# Covering a Greasy, Charged Face: A Minibinder Against a DUF302 Domain Protein

The target was a DUF302 domain-containing protein from Thiohalobacter, and the binder was a minibinder of 80 residues. Every structure and every verdict on binding below came from computation, not from experiment.

Target sequence: MDDDITSVKDSFVSALEGRNYTIVNILDVQRALENRGIEAEPIVLVEFINLSKAYLVTTSDKRFELFAPLRAAIFGEQDGVRLLILRPKFIGDTLGQEHLSDPARAVLKEFDRDLRDVAETVRNGGF

Starting binder sequence: MSEEERELSVGNVTVYADEEGNIHIKTSGGANPALPIVLALLFVEAFQEDPEDVAFVYRLVSKFAEKNSGEAFRLVDIKR

Computed backbone of the complex, before any changes:
């Protein structure tokens, strides 16, 4: 794993854990491909969730399971690192905000705000 | 999909890479509200499927996010 990607991944994970998300899985895609003899650019995938809050969404609309756990990709660019996050707000829009209970909508809004804040933390080089 | 042209069709959305590696997205009849949904599902599925297509999927989603910043995906470039 590239040192710059490792630094961004560690910052991302630390910021998530500081906000009560559990890291479900981290996949080093470059290593997986290279183990198969395929040269690849560095990509790290991260799955994470706050299980008790996610359950509130699933109880309201079980189709949330199609998008859970929450996910992000971290990959190398020519002279930097790119962080790509599927937005919980978009998940809610896709399910239909009016279809969701008030608690489920509040959770997805909270998730979306948390990920905005995490992304800003990572952008600032921080902690 | 051919080696020179990688094409993915889901519903009324077609995605392909040209010979130069540029990603193109075609929708039937103009704007297609299904495209972000399809990309979100592909983004999720990449964890569960063949890693050989992972780079293509994440480049596809990244290109979409550049053009549709802040809608379905949050994209952050971190210069190191």
């Amino acid at each position: 794993m590239d040192d710059d990607i490792t630094s961004v991944k560690d910052s991302f994970v630390s910021a998530l854990e500081g906000r009560n998300y559990t890291i479900v899985n981290i996949l080093d895609v470059q290593r997986a491909l290279e183990n198969r003899g395929i040269e690849a650019e560095p990509i790290v995938l991260v799955e994470f969730i706050n299980l008790s809050k996610a359950y509130l969404v699933t109880t309201s609309d079980k189709r949330f399971e199609l998008f859970a756990p929450l996910r992000a990709a971290i990959f190398g660019e020519q002279d930097g690192v790119r962080l790509l996050i599927l937005r919980p707000k978009f998940i809610g829009d896709t399910l239909g905000q009016e279809h969701l209970s008030d608690p489920a909508r509040a959770v997805l809004k909270e998730f979306d705000r948390d990920l905005r804040d995490v992304a800003e933390t990572v952008r600032n080089g921080g902690f | 999909m051919s080696e020179e042209e990688r094409e993915l069709s889901v519903g009324n959305v077609t995605v392909y890479a040209d010979e130069e590696g540029n990603i193109h997205i075609k929708t039937s009849g103009g704007a297609n509200p299904a495209l972000p949904i399809v990309l979100a599902l592909l983004f999720v599925e990449a964890f569960q499927e063949d890693p050989e297509d992972v780079a293509f999927v994440y480049r596809l989603v990244s290109k979409f996010a550049e053009k549709n910043s802040g809608e379905a995906f949050r994209l952050v470039d971190i210069k190191r």

The site posed a mixed chemical problem. Target residues L45, F67, F75, L84, L86 and F90 offered greasy surface, but the arginines R71, R82, R87, R116 and R123 sat among them, with the acids E77, D79 and D112 close by. A binder had to cover the greasy parts without stranding charges or placing like beside like.

The starting design used three elements. Helix 1 (around residues 34–47) lay over F67, F90 and R71. Helix 2 (around 51–66) ran past L45, F75 and R82. Strand 4 (around 73–79) paired backbone to backbone with the target's strand at L83 and I85. In each round, edits were made to the parent sequence, meaning the best design so far.

## Round 1: I78V

I78 sat on strand 4 of the binder. The edit I78V was predicted to bind about as well as the parent sequence, which stayed as it was. Isoleucine had packed against the target's V8 while its backbone paired with V81, and valine kept both contacts. The likely reason is that the two side chains are similar, both greasy and close in size.

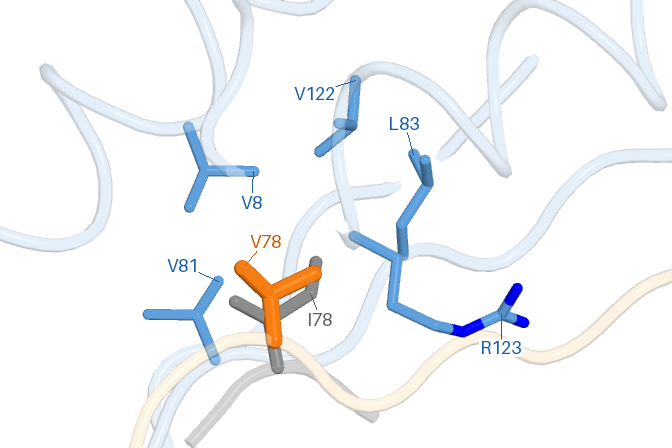
Close-up of I78V, with the old side chain in gray, the new one in orange and target residues including V8, V81 and V122 in blue. These views use one predicted model apiece and draw its polar contacts as dashes; the text counts only contacts that most of the models share.

## Round 2: V76G

V76, also on strand 4, paired its backbone with the target's L83 and packed its side chain on R123. V76G was a much poorer predicted binder, and the edit was dropped. The model could not place this variant with confidence, so its new contacts cannot be read. Glycine has no side chain to cover R123, which probably contributed.

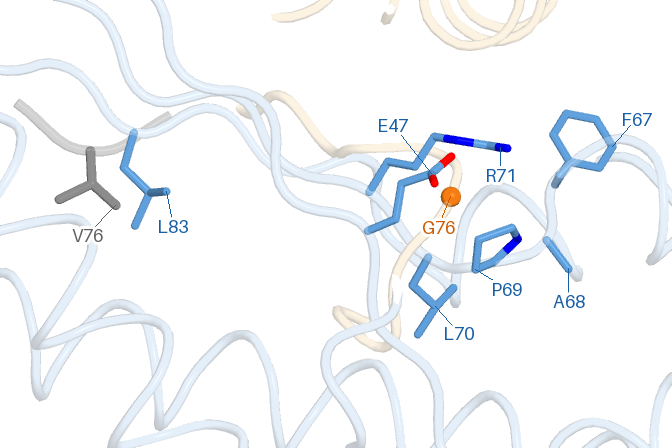
Close-up of V76G, the variant laid onto the earlier design's pose, with target residues including L83, F67 and R71.

## Round 3: S62E

S62 lay on helix 2, facing the target's F75 and R82. With S62E the design was predicted to bind better, and the edit joined the parent sequence. Serine had packed on F75 and hydrogen-bonded to R82; glutamate packed on both and formed a salt bridge with R82, despite lying near the like-charged E77. Elsewhere, the binder's R59 gained packing on I43 and F75 and a salt bridge with E77, while R74 lost its salt bridge with D112. The gain plausibly came from setting a negative charge against a positive one.

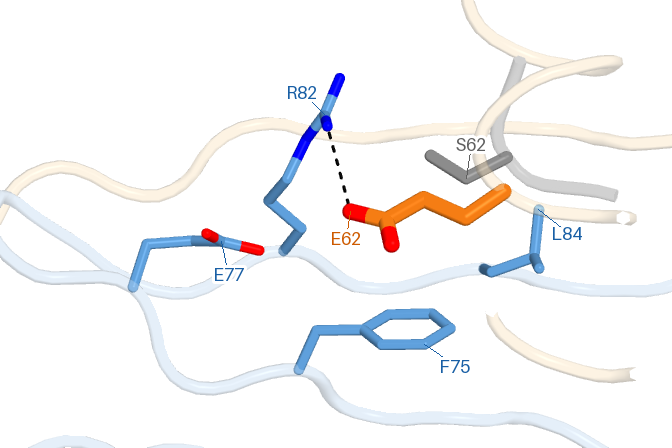
Close-up of S62E, with target residues F75, E77, R82 and L84.

## Round 4: F73R

F73 on strand 4 packed on the target's L84 and L86. F73R was predicted to bind much worse, so phenylalanine stayed. No trustworthy placement of the variant emerged, which leaves arginine's contacts unknown. A reasonable inference is that a charged side chain suits a spot between two leucines poorly.

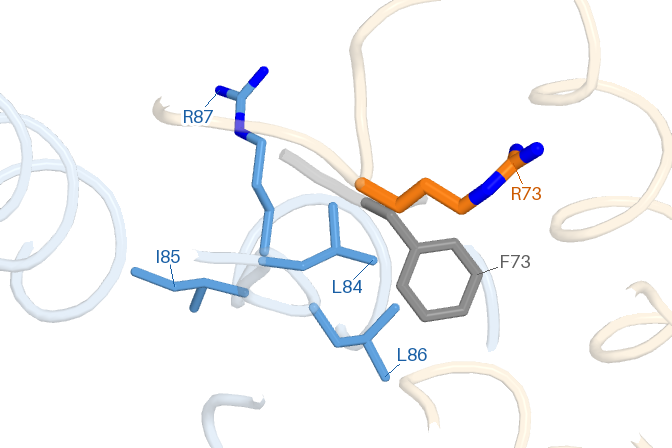
Close-up of F73R, with target residues L84, I85, L86 and R87.

## Round 5: V44W

V44 on helix 1 packed on the target's F67 and R71. The edit V44W gave a poorer predicted binder and was not kept. Tryptophan held no lasting contact with the target. Contacts near the start of the helix also changed hands: P36 and I37 let go of F90, and I37 of T94, while A34 and L35 took up F90 and L35 took up T94. Tryptophan is far larger than valine, and may simply have been too bulky here.

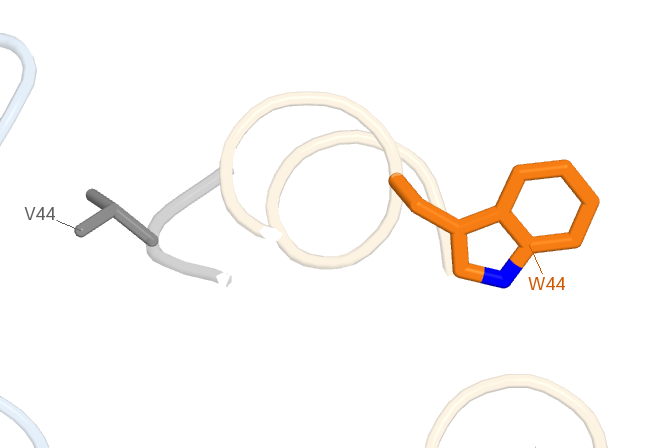
Close-up of V44W, the old binder laid onto the new pose, with no target residue close enough to be drawn.

## Round 6: E45S + R74F

This round paired an edit on helix 1, E45S, with one on strand 4, R74F. Together they were predicted to bind better, and both entered the parent sequence. E45 had made no steady contact; S45 packed on the target's R71 and hydrogen-bonded to it. R74 had packed on R87 and R116, with its charge close to that of R87. F74 kept the backbone pairing with I85 and packed on I85, R87, D112, L115 and R116.

Helix 1 contacts changed too. A34 and L35 replaced P36 and I37 on F90, the I37 contact with T94 was lost, and V38 reached L86. Removing a positive charge from beside R87 may have helped, but the two edits were never tested apart, so neither can claim the gain.

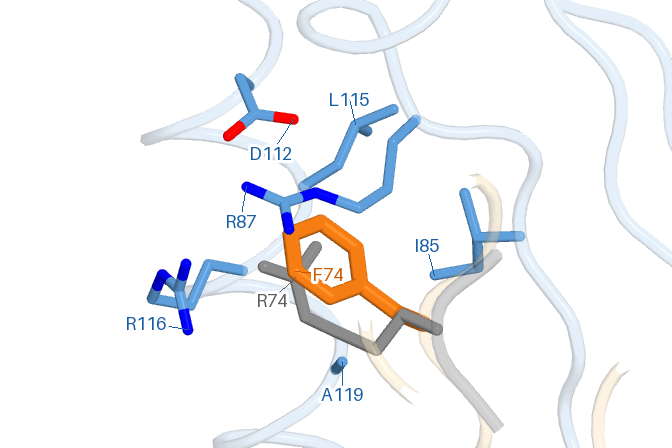
Close-up of R74F, with target residues I85, R87, D112, L115, R116 and A119.

## Round 7: L42V

L42 on helix 1 packed on the target's F67. L42V was predicted to bind worse, and leucine was retained. Valine touched both L66 and F67, and L8, L35 and A65 gained contacts with L66, T94 and L84. Nothing was lost on paper, so the contacts do not explain the drop.

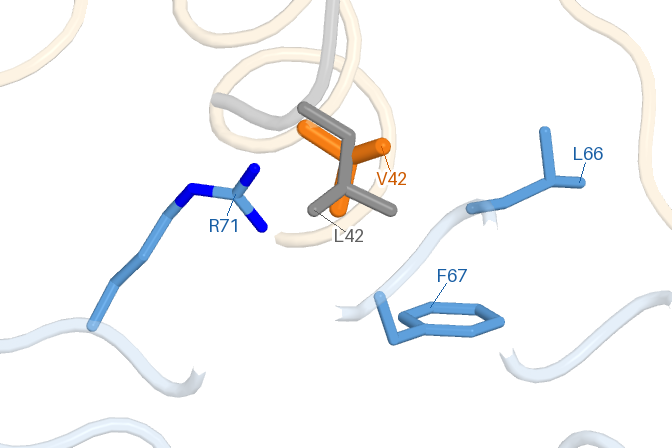
Close-up of L42V, with target residues L66, F67 and R71.

## Round 8: L42Y

The same position was tried with a large aromatic residue, L42Y. Again the variant was a poorer predicted binder, and the parent sequence did not change. Tyrosine packed on F67, R71 and L86, and its side chain hydrogen-bonded to the backbone of F67. A65 also gained L84, and the backbone of L75 bonded to R123. A longer contact list did not bring better predicted binding, and the list offers no reason why.

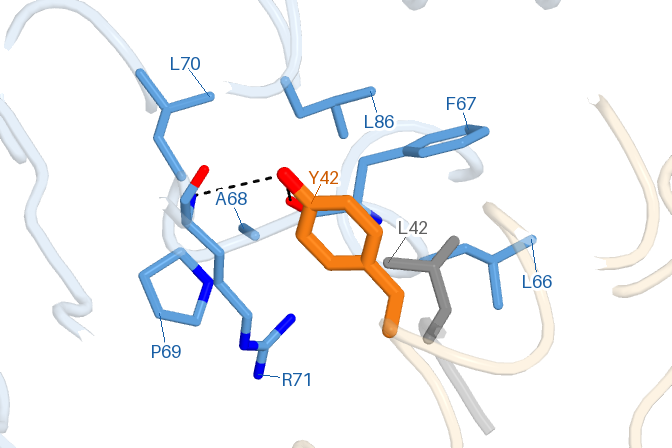
Close-up of L42Y, with target residues including F67, R71 and L86.

## Round 9: V38R

V38, one helical turn before L42, packed on the target's L86 and F90. V38R was predicted to bind much worse and was set aside. Arginine found no steady partner, and the damage spread: A34 lost F90, L42 lost F67 and S45 lost R71, against one new contact from A65 to L84. The likely cause is a charge placed where the target offers greasy surface.

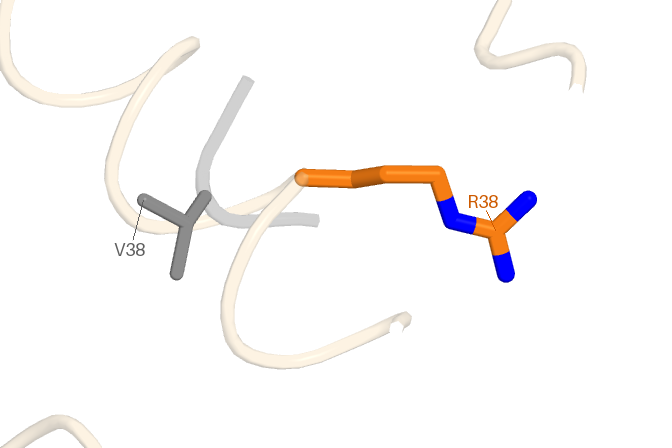
Close-up of V38R, the old binder laid onto the new pose, with no target residue close enough to be drawn.

## Round 10: S9I + I78H

Here S9I, on strand 1, was combined with I78H, on strand 4. The pair was a much poorer predicted binder, and neither edit was kept. S9 had only grazed the target's L66. I78 by now packed on V8, V122, G126 and F127 as well as pairing with V81. The model gave no reliable placement for the double variant. Polar histidine may fit that greasy pocket badly, but the blame cannot be divided between the edits.

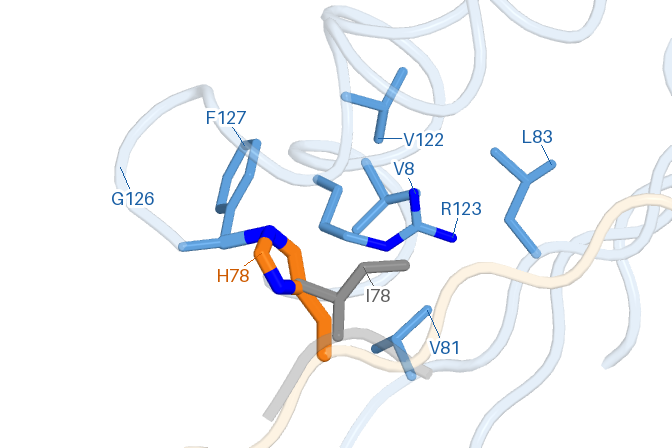
Close-up of I78H, with target residues including V8, V81, V122 and F127.

## Round 11: E66R

E66 on helix 2 held a salt bridge with the target's R82. E66R was predicted to bind worse, so glutamate remained. Arginine still packed on R82, but now with like charge facing like. I78 lost V122, although L42, A65 and the backbone of L75 gained contacts with R71, L84 and R123. Trading attraction for repulsion is the simplest explanation.

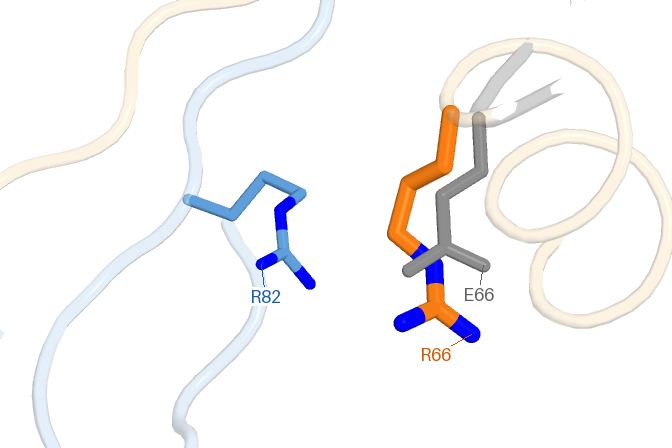
Close-up of E66R, with target residue R82.

## Round 12: A46K

A46 on helix 1 had no steady contact with the target. A46K was a better predicted binder and became part of the parent sequence. The lysine side chain packed on L66 and hydrogen-bonded to the backbone of E65, L66 and A68, though its charge lay close to that of R71. The gain probably reflects a long polar side chain finding partners that alanine could not reach.

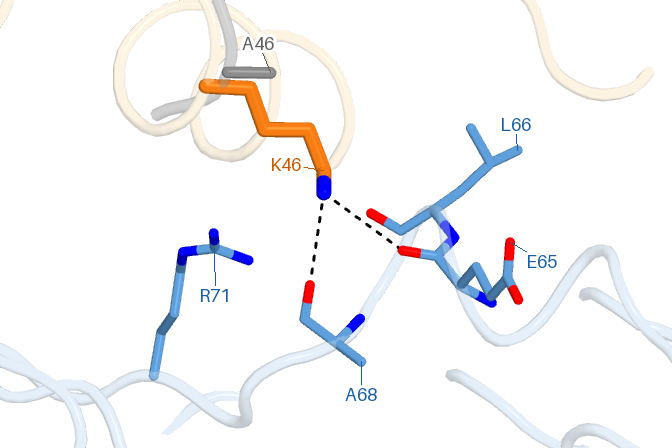
Close-up of A46K, with target residues E65, L66, A68 and R71.

## Round 13: A34L

A34, at the start of helix 1, packed on the target's F90. A34L was predicted to bind worse and was not adopted. Leucine still packed on F90, and L35, F73 and R80 picked up contacts with T94, I85 and D79, but K46 lost its hydrogen bond to the backbone of L66. The larger side chain may have crowded the spot, though the contacts do not settle it.

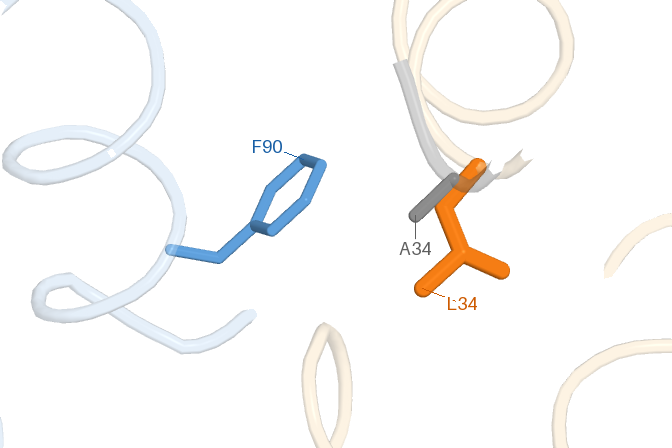
Close-up of A34L, with target residue F90.

## Round 14: I37V

I37 on helix 1 had no steady target contact at this stage. The edit I37V made no real difference to predicted binding, and isoleucine stayed. Valine touched nothing lasting either, which fits the flat result.

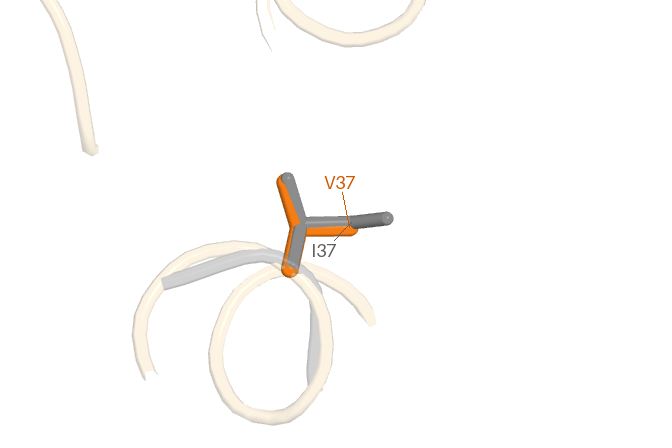
Close-up of I37V, with no target residue close enough to be drawn.

## Round 15: N32D

N32, in the loop before helix 1, came only marginally within reach of the target's F90. N32D was predicted to bind about as well as the parent sequence, which was left alone. Aspartate sat just as loosely, and F73 gained I85. A residue at the fringe probably has little influence, even when its charge changes.

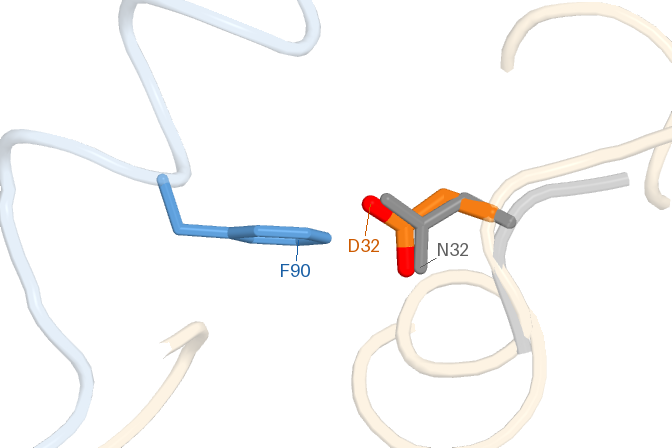
Close-up of N32D, with target residue F90.

## Round 16: R59L

R59 on helix 2 did several jobs: it packed on the target's I43 and F75, formed a salt bridge with E77, and hydrogen-bonded through its side chain to the backbone of P42. R59L was a much poorer predicted binder and was rejected. Leucine kept only the packing on I43. K46, V61 and I78 also lost contacts, with the L66 backbone, L84 and V122, while A65 and R80 gained L84 and D79. Leucine can neither pair with E77 nor hydrogen-bond through its side chain, which probably explains much of the loss.

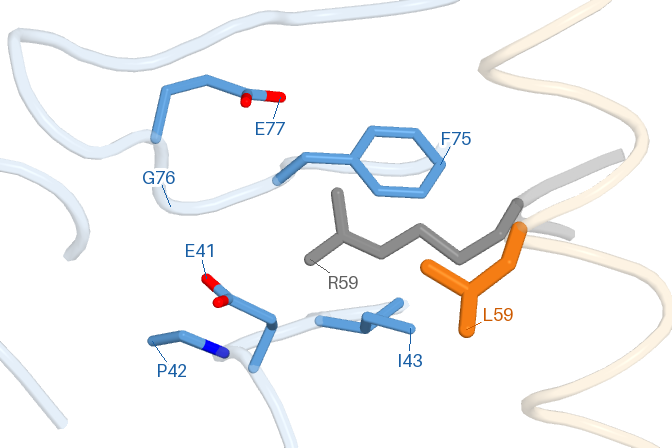
Close-up of R59L, with target residues including P42, I43, F75 and E77.

## Round 17: L42E

Position 42 was tried once more, with an acid. L42E was predicted to bind about as well as the parent sequence, so leucine stayed. Glutamate packed on F67 and R71 and formed a salt bridge with R71, while V10 and V38 gained T94 and F67. The new charge pairing may have made up for the lost greasy side chain.

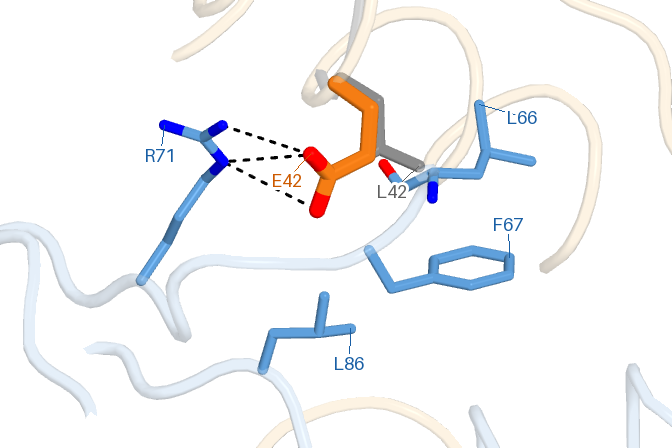
Close-up of L42E, with target residues L66, F67, R71 and L86.

## The final design

The best design overall was the parent sequence left by round 12, carrying S62E, E45S, R74F and A46K. It was predicted to bind much better than the starting design, with a confidently modelled interface.

Final binder sequence: MSEEERELSVGNVTVYADEEGNIHIKTSGGANPALPIVLALLFVSKFQEDPEDVAFVYRLVEKFAEKNSGEAFFLVDIKR

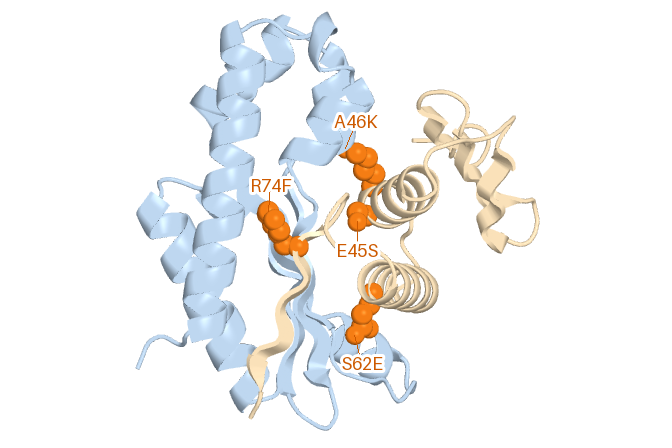
The whole final complex, with the target in pale blue, the binder in pale orange and the side chains that differ from the start as orange spheres.

## What this target wants from a binder

The predictions favor a binder that matches the site patch by patch. On strand 4, positions 73, 74, 76 and 78 carry much of the interface. Position 73 calls for a greasy side chain against L84 and L86, since arginine fared much worse. Phenylalanine at 74 looks favorable beside R87 and R116, although it arrived together with E45S. Position 76 needs more than glycine, and 78 accepts either isoleucine or valine; histidine there remains doubtful, having been tried only alongside S9I.

On helix 2, charge matters most. Acids at 62 and 66 suit R82, and arginine at 59 suits E77 and the backbone of P42. Reversing the charge at 66 or removing it at 59 was predicted to hurt.

Helix 1 wants a small residue at 34 near F90, a greasy one at 38 against L86 and F90, and a lysine at 46 to reach the backbone around L66. Serine at 45 may help beside R71, with the same doubt as its partner edit. Position 44 did not welcome tryptophan. Position 42 resists a simple rule: leucine and glutamate were predicted to do equally well, valine and tyrosine worse.

What to avoid is a charge set against greasy surface, an arginine facing R82, and bulk added merely to gain contact. Positions 32 and 37 tolerated the small changes tried, so effort is better spent elsewhere.